Engineer: The target is a bacterial DUF523 domain-containing protein, with this sequence: MNHEPPPPAPPKILVSMCVVGHPVRYNGAAKTAAHEALERWQREGRLVAVCPELAGGLGVPRPPAEIAGGASGQQVLSGHARIVDVNGTDVTTPFVAGAQTALALAQAHDCRFAILADGSPSCGSTFIYDGSFENRRHAGAGVTAALLRAHGIEVFADTEIDALDARLRQASQAG

The starting design is a 63-residue minibinder: RPESLKERVSLMEGFTELLQNGASLEEAKAIIKRLRDKGFYEAVEKFKEFAKRYVEDPELIEQ

Predicted starting complex, target first:
């Protein structure tokens, strides 16, 4: 039996549900290049969807939460900061559990890249809020973005879809 | 948290399958059955709430 080894599977992309959920029922409006890339990846079967907050046991709807004290996800993961919702409830444990689930999912599907909604205490990757609930933001990452990065997964914000598309082309050429 | 890591991962894999297959009612019910057969009952309930947002006849999810 002559054989050719199967081609390598195309790389999978971990994607947050809010990024993917908007295009699932989207039609009829003018599309940006970013929307076209997401739709192409969906058709190619490359997307692995995650909602870290649901995965960690939080409900829908849920109170807004921020990482306290101007800290970031790395400090939460090391035990030096906490995540608090607008009602004052400490929600650190479910957020960390959700981050761990996102990592396990990414590893199970060999996701080397992720695209996550920016700004949240879980998925923020370029900015997060400072814990004041006054719409004050700083550069930093949420717990999921920080955990994925610590394990070598490249994380892109929902505003950086074109950059991810270019990065994926580089990865397939280098491989 | 009562859900195991495996149950939480299976839930997220169900979300991926639904979105990949066009959010049809038949696919949603197949995913629910698979989760239920594995004993992942909390994942079933969470998946039902998710799927109701995407399928055209969400009340039929409970059938």
């Amino acid at each position: 039996m002559n054989h050719e080894p199967p081609p390598p599977a195309p790389p999978k992309i971990l994607v947050s549900m809010c990024v993917v959920g908007h295009p699932v029922r989207y039609n009829g409006a003018a599309k940006t290049a970013a929307h076209e890339a997401l739709e192409r990846w969906q058709r190619e079967g490359r997307l692995v969807a995650v909602c870290p907050e649901l995965a960690g046991g939080l409900g829908v709807p849920r109170p807004p939460a921020e990482i306290a004290g101007g800290a970031s996800g790395q400090q939460v993961l090391s035990g030096h900061a906490r995540i608090v919702d607008v009602n004052g409830t400490d929600v650190t444990t479910p957020f960390v559990a959700g981050a761990q689930t996102a990592l396990a999912l990414a590893q199970a599907h060999d996701c080397r890249f992720a695209i996550l909604a920016d700004g949240s205490p879980s998925c923020g990757s370029t900015f997060i809020y400072d814990g004041s609930f006054e719409n004050r933001r700083h550069a930093g990452a949420g717990v999921t973005a920080a955990l994925l990065r610590a394990h070598g997964i490249e994380v892109f914000a929902d505003t950086e879809i074109d950059a991810l598309d270019a990065r994926l082309r580089q990865a397939s050429q280098a491989g | 948290r009562p859900e195991s890591l495996k149950e939480r991962v299976s839930l997220m894999e169900g979300f991926t399958e639904l979105l990949q297959n066009g959010a049809s009612l038949e696919e949603a019910k197949a995913i629910i059955k698979r989760l239920r057969d594995k004993g992942f009952y909390e994942a079933v309930e969470k998946f039902k709430e998710f799927a109701k947002r995407y399928v055209e006849d969400p009340e039929l999810i409970e059938q």

How does it sit on the target?

Analyst: All structures and binding changes here are computed by a model, not measured. Binder helix 1 makes most of the contact. Its L5 lies against target T101 and A104, and M12 against target V50, C51, A55 and L105. Binder F15 meets target M17 and L54, with L19 also on that methionine. Hydrogen bonds join binder R8 to target T101 and the A55 backbone, E13 to target H109, and T16 to the target A49 backbone. From helix 3, F50 reaches target M17 and Y54 reaches target G21.

Engineer: Each trial is compared with the parent, the best design so far. What does T to I at position 16 do?

Analyst: It is expected to give a weaker binder. Isoleucine lacks the hydroxyl that lets threonine bond to the target A49 backbone. The variant cannot be placed reliably, so whether lost bonding or added bulk matters is unclear.

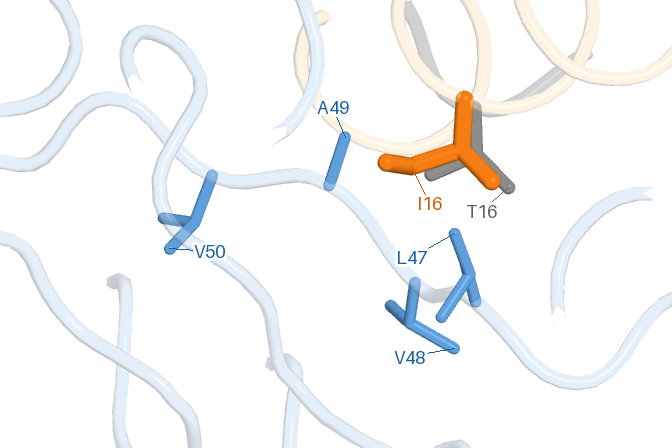
T to I at position 16 on the parent's pose, with the old side chain gray, the new one orange, and target L47, V48, A49 and V50 blue. Here and below, any dashes link polar atoms that lie close in one sampled model; the text goes by what most predictions agree on, which may be fewer bonds.

Engineer: And M to V at position 12 with R to Y at position 53?

Analyst: That pair is expected to make a weaker binder. V12 keeps target V50 and A55 but loses C51 and L105, while Y53, in helix 3, rests on target V60 and P61. The binder shifts and its E13 loses its contacts. Valine may be too short, though the two effects cannot be separated.

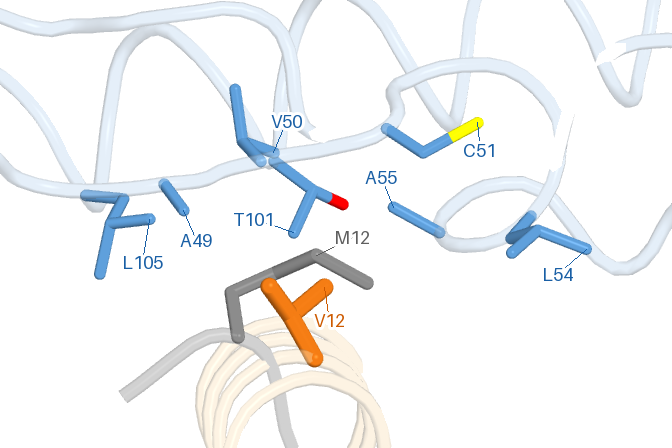
M to V at position 12, near target V50, C51, A55 and L105.

Engineer: What about E to R at position 13?

Analyst: A weaker binder is expected. Glutamate touches target L105 and bonds to H109, whereas arginine finds no lasting partner and the pose moves. A long, positive side chain may be a poor match for that histidine.

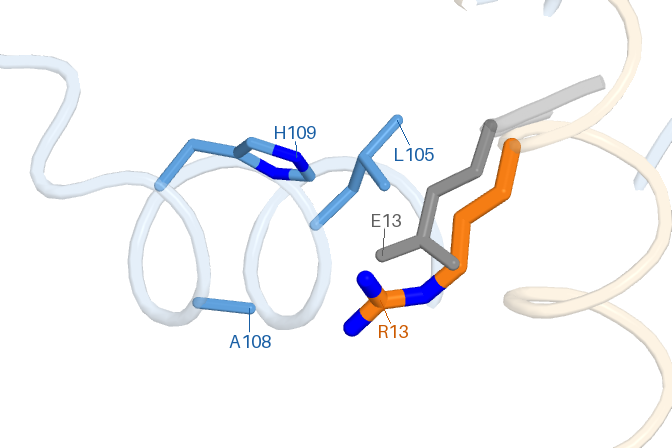
E to R at position 13, beside target L105, A108 and H109.

Engineer: Suppose E to Q at position 3 comes with M to R at position 12.

Analyst: The variant is expected to be a weaker binder. Position 3, in a loop, has no stable contact either way. R12 holds none of methionine's contacts and the binder sits differently, plausibly because a charge is costly to bury in that largely nonpolar patch.

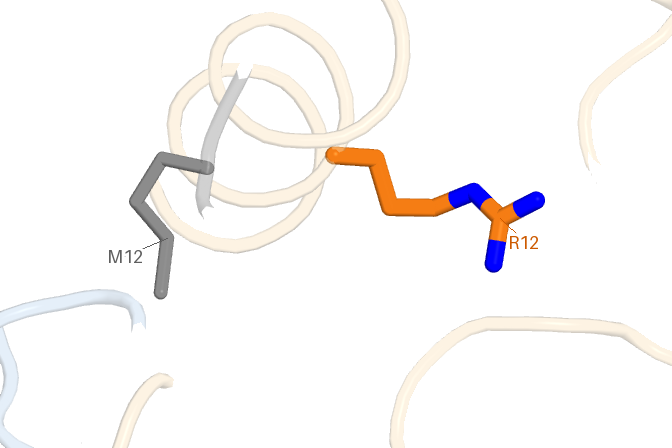
M to R at position 12, with the parent laid onto the new pose and no target residue close enough to draw.

Engineer: How does R to S at position 1 fare?

Analyst: It is expected to yield a stronger binder, so S1 enters the parent. Neither residue at this loop position holds a contact with the target, and the contacts leave the gain unexplained.

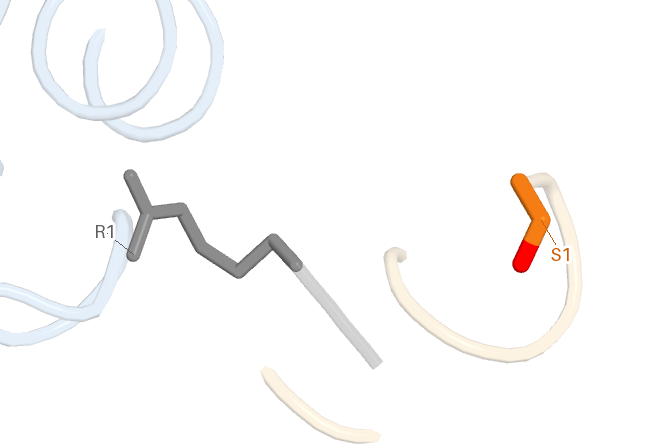
R to S at position 1, with the parent overlaid on the new pose and no target residue nearby.

Engineer: Take M to H at position 12 with Y to Q at position 54.

Analyst: Together they are expected to produce a weaker binder. H12 keeps methionine's neighbours, adds target M17 and bonds to the target C51 backbone. However, Q54 gives up tyrosine's faint contact with target H22 and P23, and binder E13 loses its bond to target H109. A new hydrogen bond may not repay the cost of burying a polar ring.

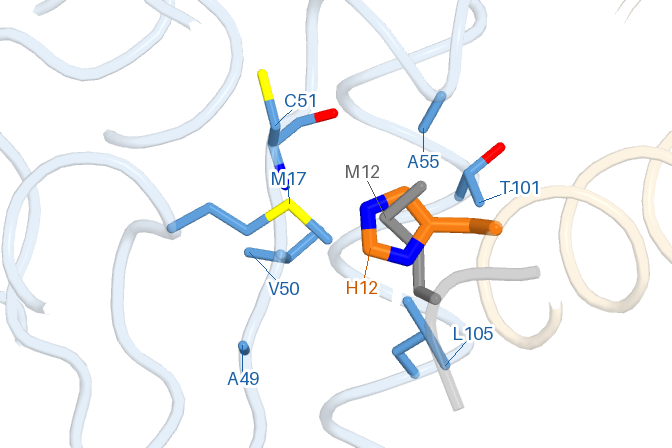
M to H at position 12, among target M17, V50, C51, A55 and L105.

Engineer: What happens with M to I at position 12 alone?

Analyst: This one is expected to be a much weaker binder. Methionine lies against target V50, A55 and L105, while the variant has no trustworthy placement. Both side chains are nonpolar and similar in size, which suggests that methionine's flexible, unbranched shape matters.

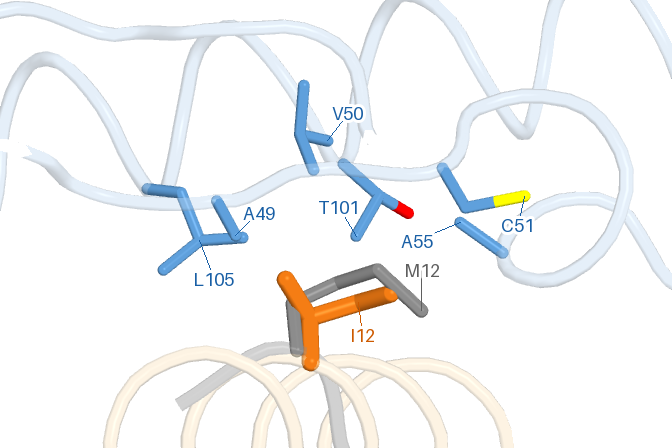
M to I at position 12, with target V50, C51, A55 and L105.

Engineer: And E to R at position 13 combined with R to A at position 53?

Analyst: The combination is expected to be a far weaker binder. R13 only grazes target L105, A108 and H109, without glutamate's hydrogen bond. A53 meets target P23, where arginine brushed V60. The pose shifts and binder R8 loses its bond to target T101, so the cost may be spread over several sites.

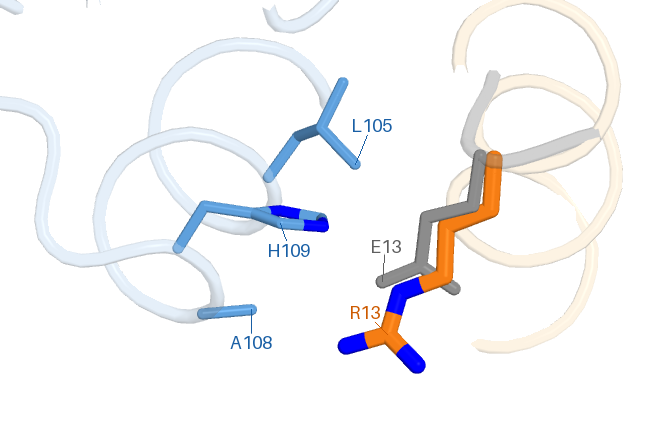
E to R at position 13, shown with target L105, A108 and H109.

Engineer: What of T to V at position 16 with Q to D at position 20?

Analyst: A stronger binder is expected, and both substitutions carry forward. V16 trades threonine's hydrogen bond for packing against target M17 and A49. Further along helix 1, D20 bonds to target H22, where glutamine only skimmed Q42 and G45. Binder M12 gains target M17 and K46 gains target G57, though E13 lets go of target H109. Valine may fit where the larger isoleucine does not, and aspartate can accept a bond from histidine, but neither substitution can be credited alone.

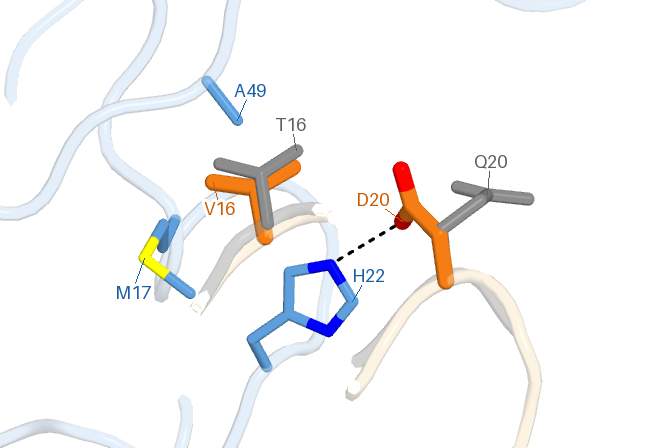
T to V at position 16 and Q to D at position 20, with the parent laid onto the new pose near target M17, H22 and A49.

Engineer: How about M to E at position 12 with K to L at position 46?

Analyst: That design is expected to be a much weaker binder. In the parent, M12 touches target M17, V50, C51, A55 and L105, and K46 reaches target G57 from helix 3. No dependable pose emerges for the variant. A charge in methionine's nonpolar site is a likely problem, but L46 may contribute.

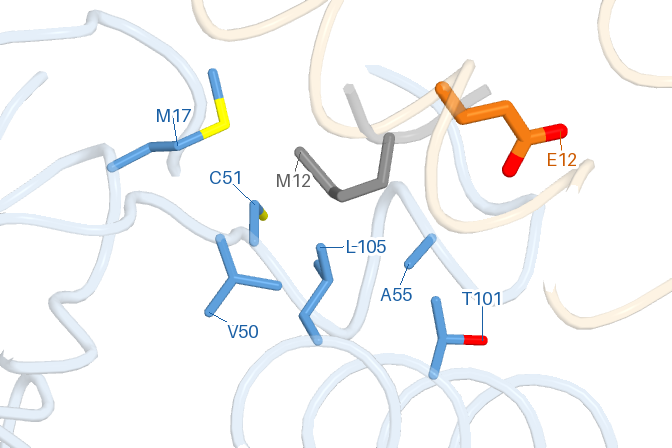
M to E at position 12 on the parent's pose, amid target M17, V50, C51, A55 and L105.

Engineer: What does F to D at position 50 give?

Analyst: It is expected to give a far weaker binder. The ring on helix 3 covers target V24 and L54, and aspartate keeps neither contact. A small charged group presumably cannot replace that hydrophobic surface. Binder R8 also loses its bond to target T101.

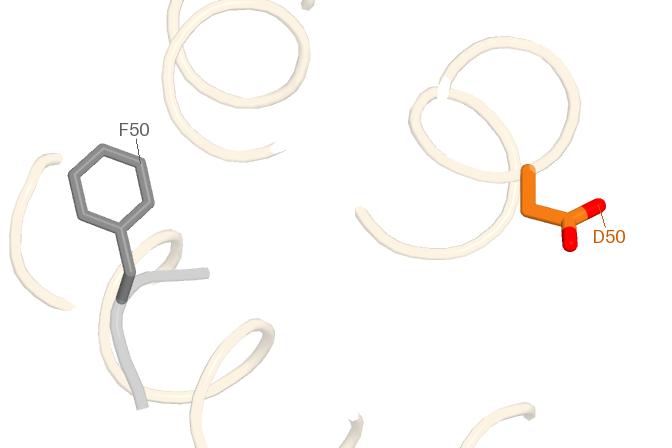
F to D at position 50, with the parent laid onto the new pose and no target residue within drawing range.

Engineer: Consider E to D at position 13 with D to N at position 20.

Analyst: The result is expected to be a much weaker binder. The parent's E13 only brushes target L105, while its D20 bonds to target H22. Removing the charge beside that histidine could matter, but the variant's placement is uncertain and the shorter side chain at 13 could share the blame.

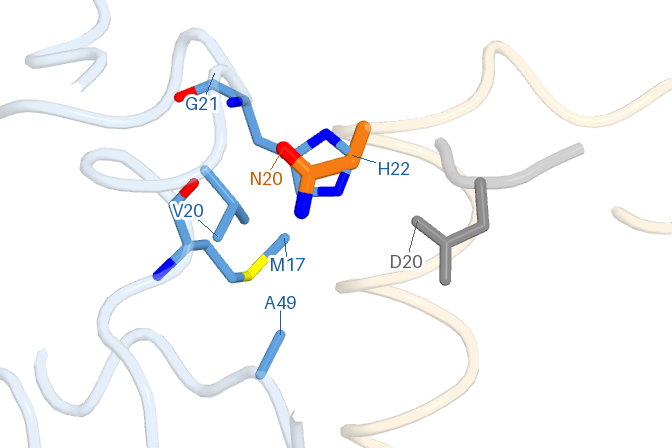
D to N at position 20 on the parent's pose, near target M17, V20, G21 and H22.

Engineer: And R to S at position 53?

Analyst: Serine is expected to make it a weaker binder. Arginine lies along target V60, which serine scarcely reaches. Lost packing from arginine's long carbon chain is a reasonable explanation.

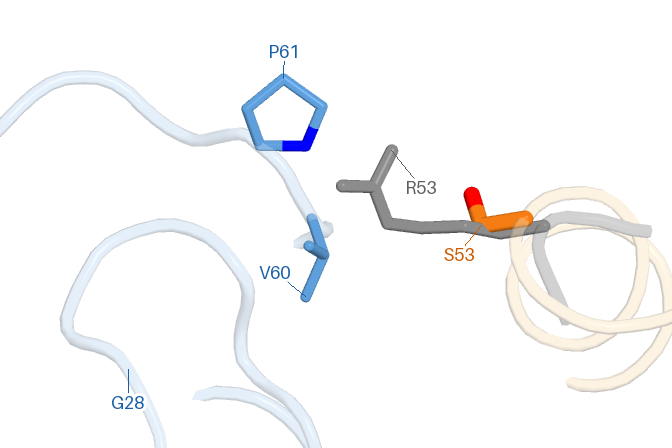
R to S at position 53, beside target G28, V60 and P61.

Engineer: What follows from E to M at position 3?

Analyst: The variant is expected to be a stronger binder and becomes the parent. Neither side chain settles against the target, and binder K46 loses its contact with target G57, so the contacts do not account for the improvement.

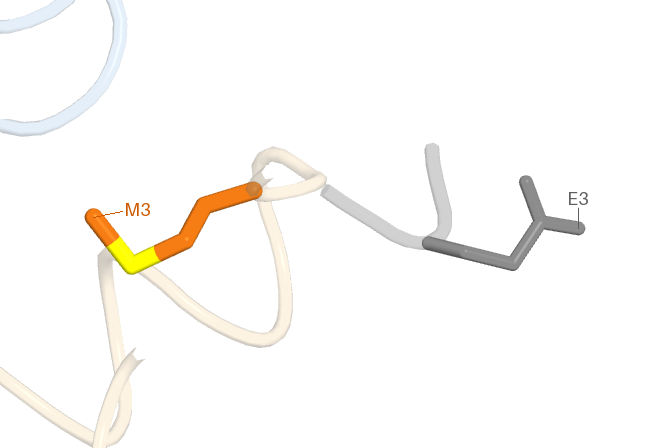
E to M at position 3, with the parent superposed on the new pose and no target residue near enough to show.

Engineer: How do L to R at position 5 and Y to F at position 54 do together?

Analyst: A far weaker binder is expected. R5 keeps target A104 but loses T101. F54 still rests on target P23, but lacks the hydroxyl that bonds tyrosine to that residue's backbone. Either loss could be responsible.

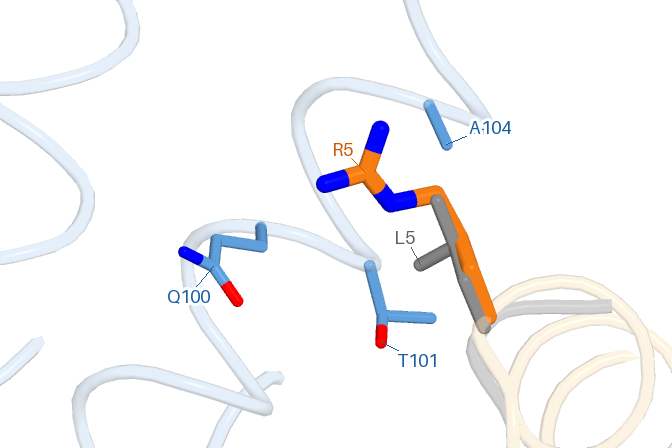
L to R at position 5, near target Q100, T101 and A104.

Engineer: What about M to V at position 12 with R to W at position 53?

Analyst: This pairing is expected to be a weaker binder. V12 retains target V50, A55 and L105 but misses M17 and C51. W53 adds target P61 to the V60 contact. As in the trial with tyrosine there, a ring at 53 apparently does not offset a shortened side chain at 12.

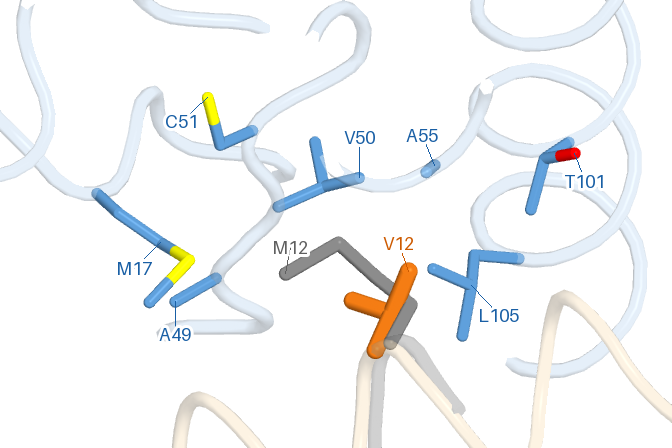
M to V at position 12, among target M17, V50, C51, A55 and L105.

Engineer: And V to L at position 9 with F to M at position 15?

Analyst: These are expected to make a stronger binder, and both join the parent. On helix 1, V9 touches only target L105, whereas L9 spans T101, A104 and L105. M15 keeps phenylalanine's contact with target L54. Binder M12 and E13 both release target L105. Leucine's longer reach along the target helix may explain the gain, though no trial isolates it.

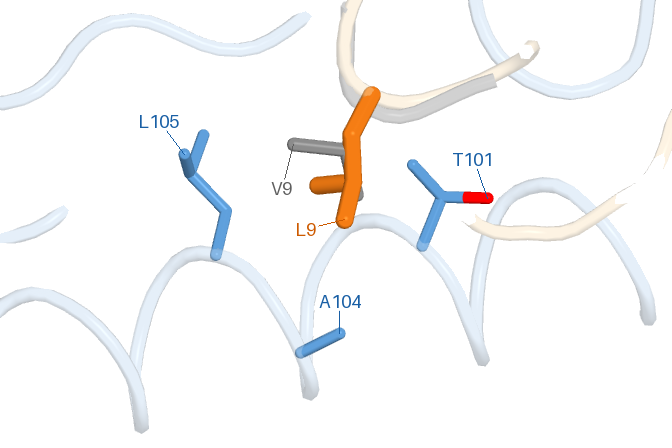
V to L at position 9, beside target T101, A104 and L105.

Engineer: What does R to L at position 8 do?

Analyst: It is expected to leave a much weaker binder. Arginine lies against target A97 and T101 and hydrogen bonds to the latter. Leucine is shorter and cannot make that bond, a plausible cause, although the variant has no reliable pose to inspect.

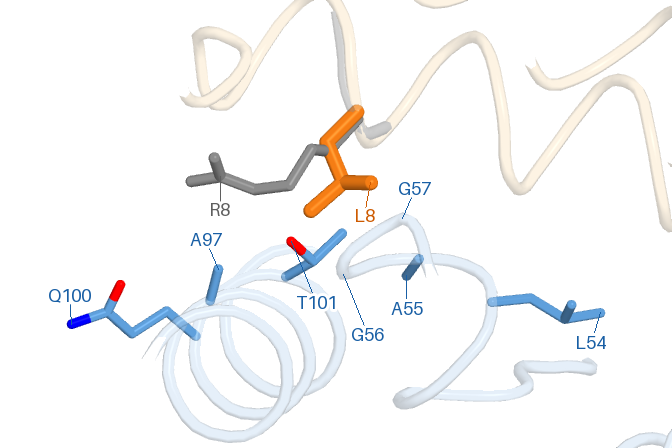
R to L at position 8 on the parent's pose, near target A55, G56, A97 and T101.

Engineer: How about L to Y at position 19 with R to K at position 53?

Analyst: That variant is expected to be a far weaker binder. L19 touches target H22, while Y19 spreads over G21, H22 and P23 and bonds to the G21 backbone. K53 keeps target V60 and adds a bond to its backbone. Yet binder D20 loses its bond to target H22, and F50 loses target V24. The new contacts may displace more valuable ones.

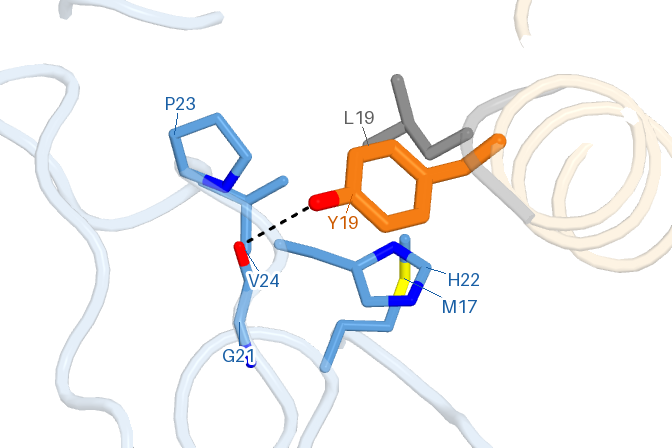
L to Y at position 19, with target M17, G21, H22, P23 and V24.

Engineer: Which design comes out best overall?

Analyst: The best is this sequence: SPMSLKERLSLMEGMVELLDNGASLEEAKAIIKRLRDKGFYEAVEKFKEFAKRYVEDPELIEQ

It differs from the start by carrying S1, M3, L9, M15, V16 and D20. It is expected to be a much stronger binder than the starting design, and its interface is predicted with confidence.

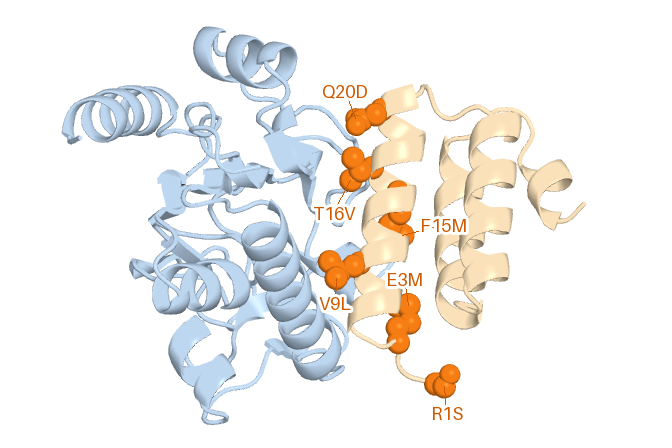
The whole final complex, with the target pale blue, the binder pale orange and the side chains that differ from the start as orange spheres.

Engineer: So what does this target want from a binder?

Analyst: The predictions favor a mostly nonpolar face on helix 1. Leucines at 5 and 9 cover the target helix around T101 and A104. A flexible methionine at 12 fits among target M17, V50, C51 and A55, with M15 on target L54, a compact V16 on target M17 and A49, and L19 on target H22. Polar anchors flank that patch, with arginine at 8 bonding to target T101 and aspartate at 20 to target H22.

On helix 3, they favor a hydrophobic ring at 50 against target V24 and L54, arginine at 53 along target V60, and tyrosine at 54 bonding to the target P23 backbone, with K46 reaching target G57. Binder S1 and M3 are preferred for reasons the contacts do not reveal.

The clearest things to avoid are isoleucine at 12 or 16, leucine at 8, arginine at 13, aspartate at 50 and serine at 53. Paired substitutions also argue, less directly, against short or polar side chains at 12, a charge at 5, a bulky ring at 19 and removing the charge at 20. Extra contacts alone do not ensure stronger predicted binding, especially when they come at the expense of these anchors.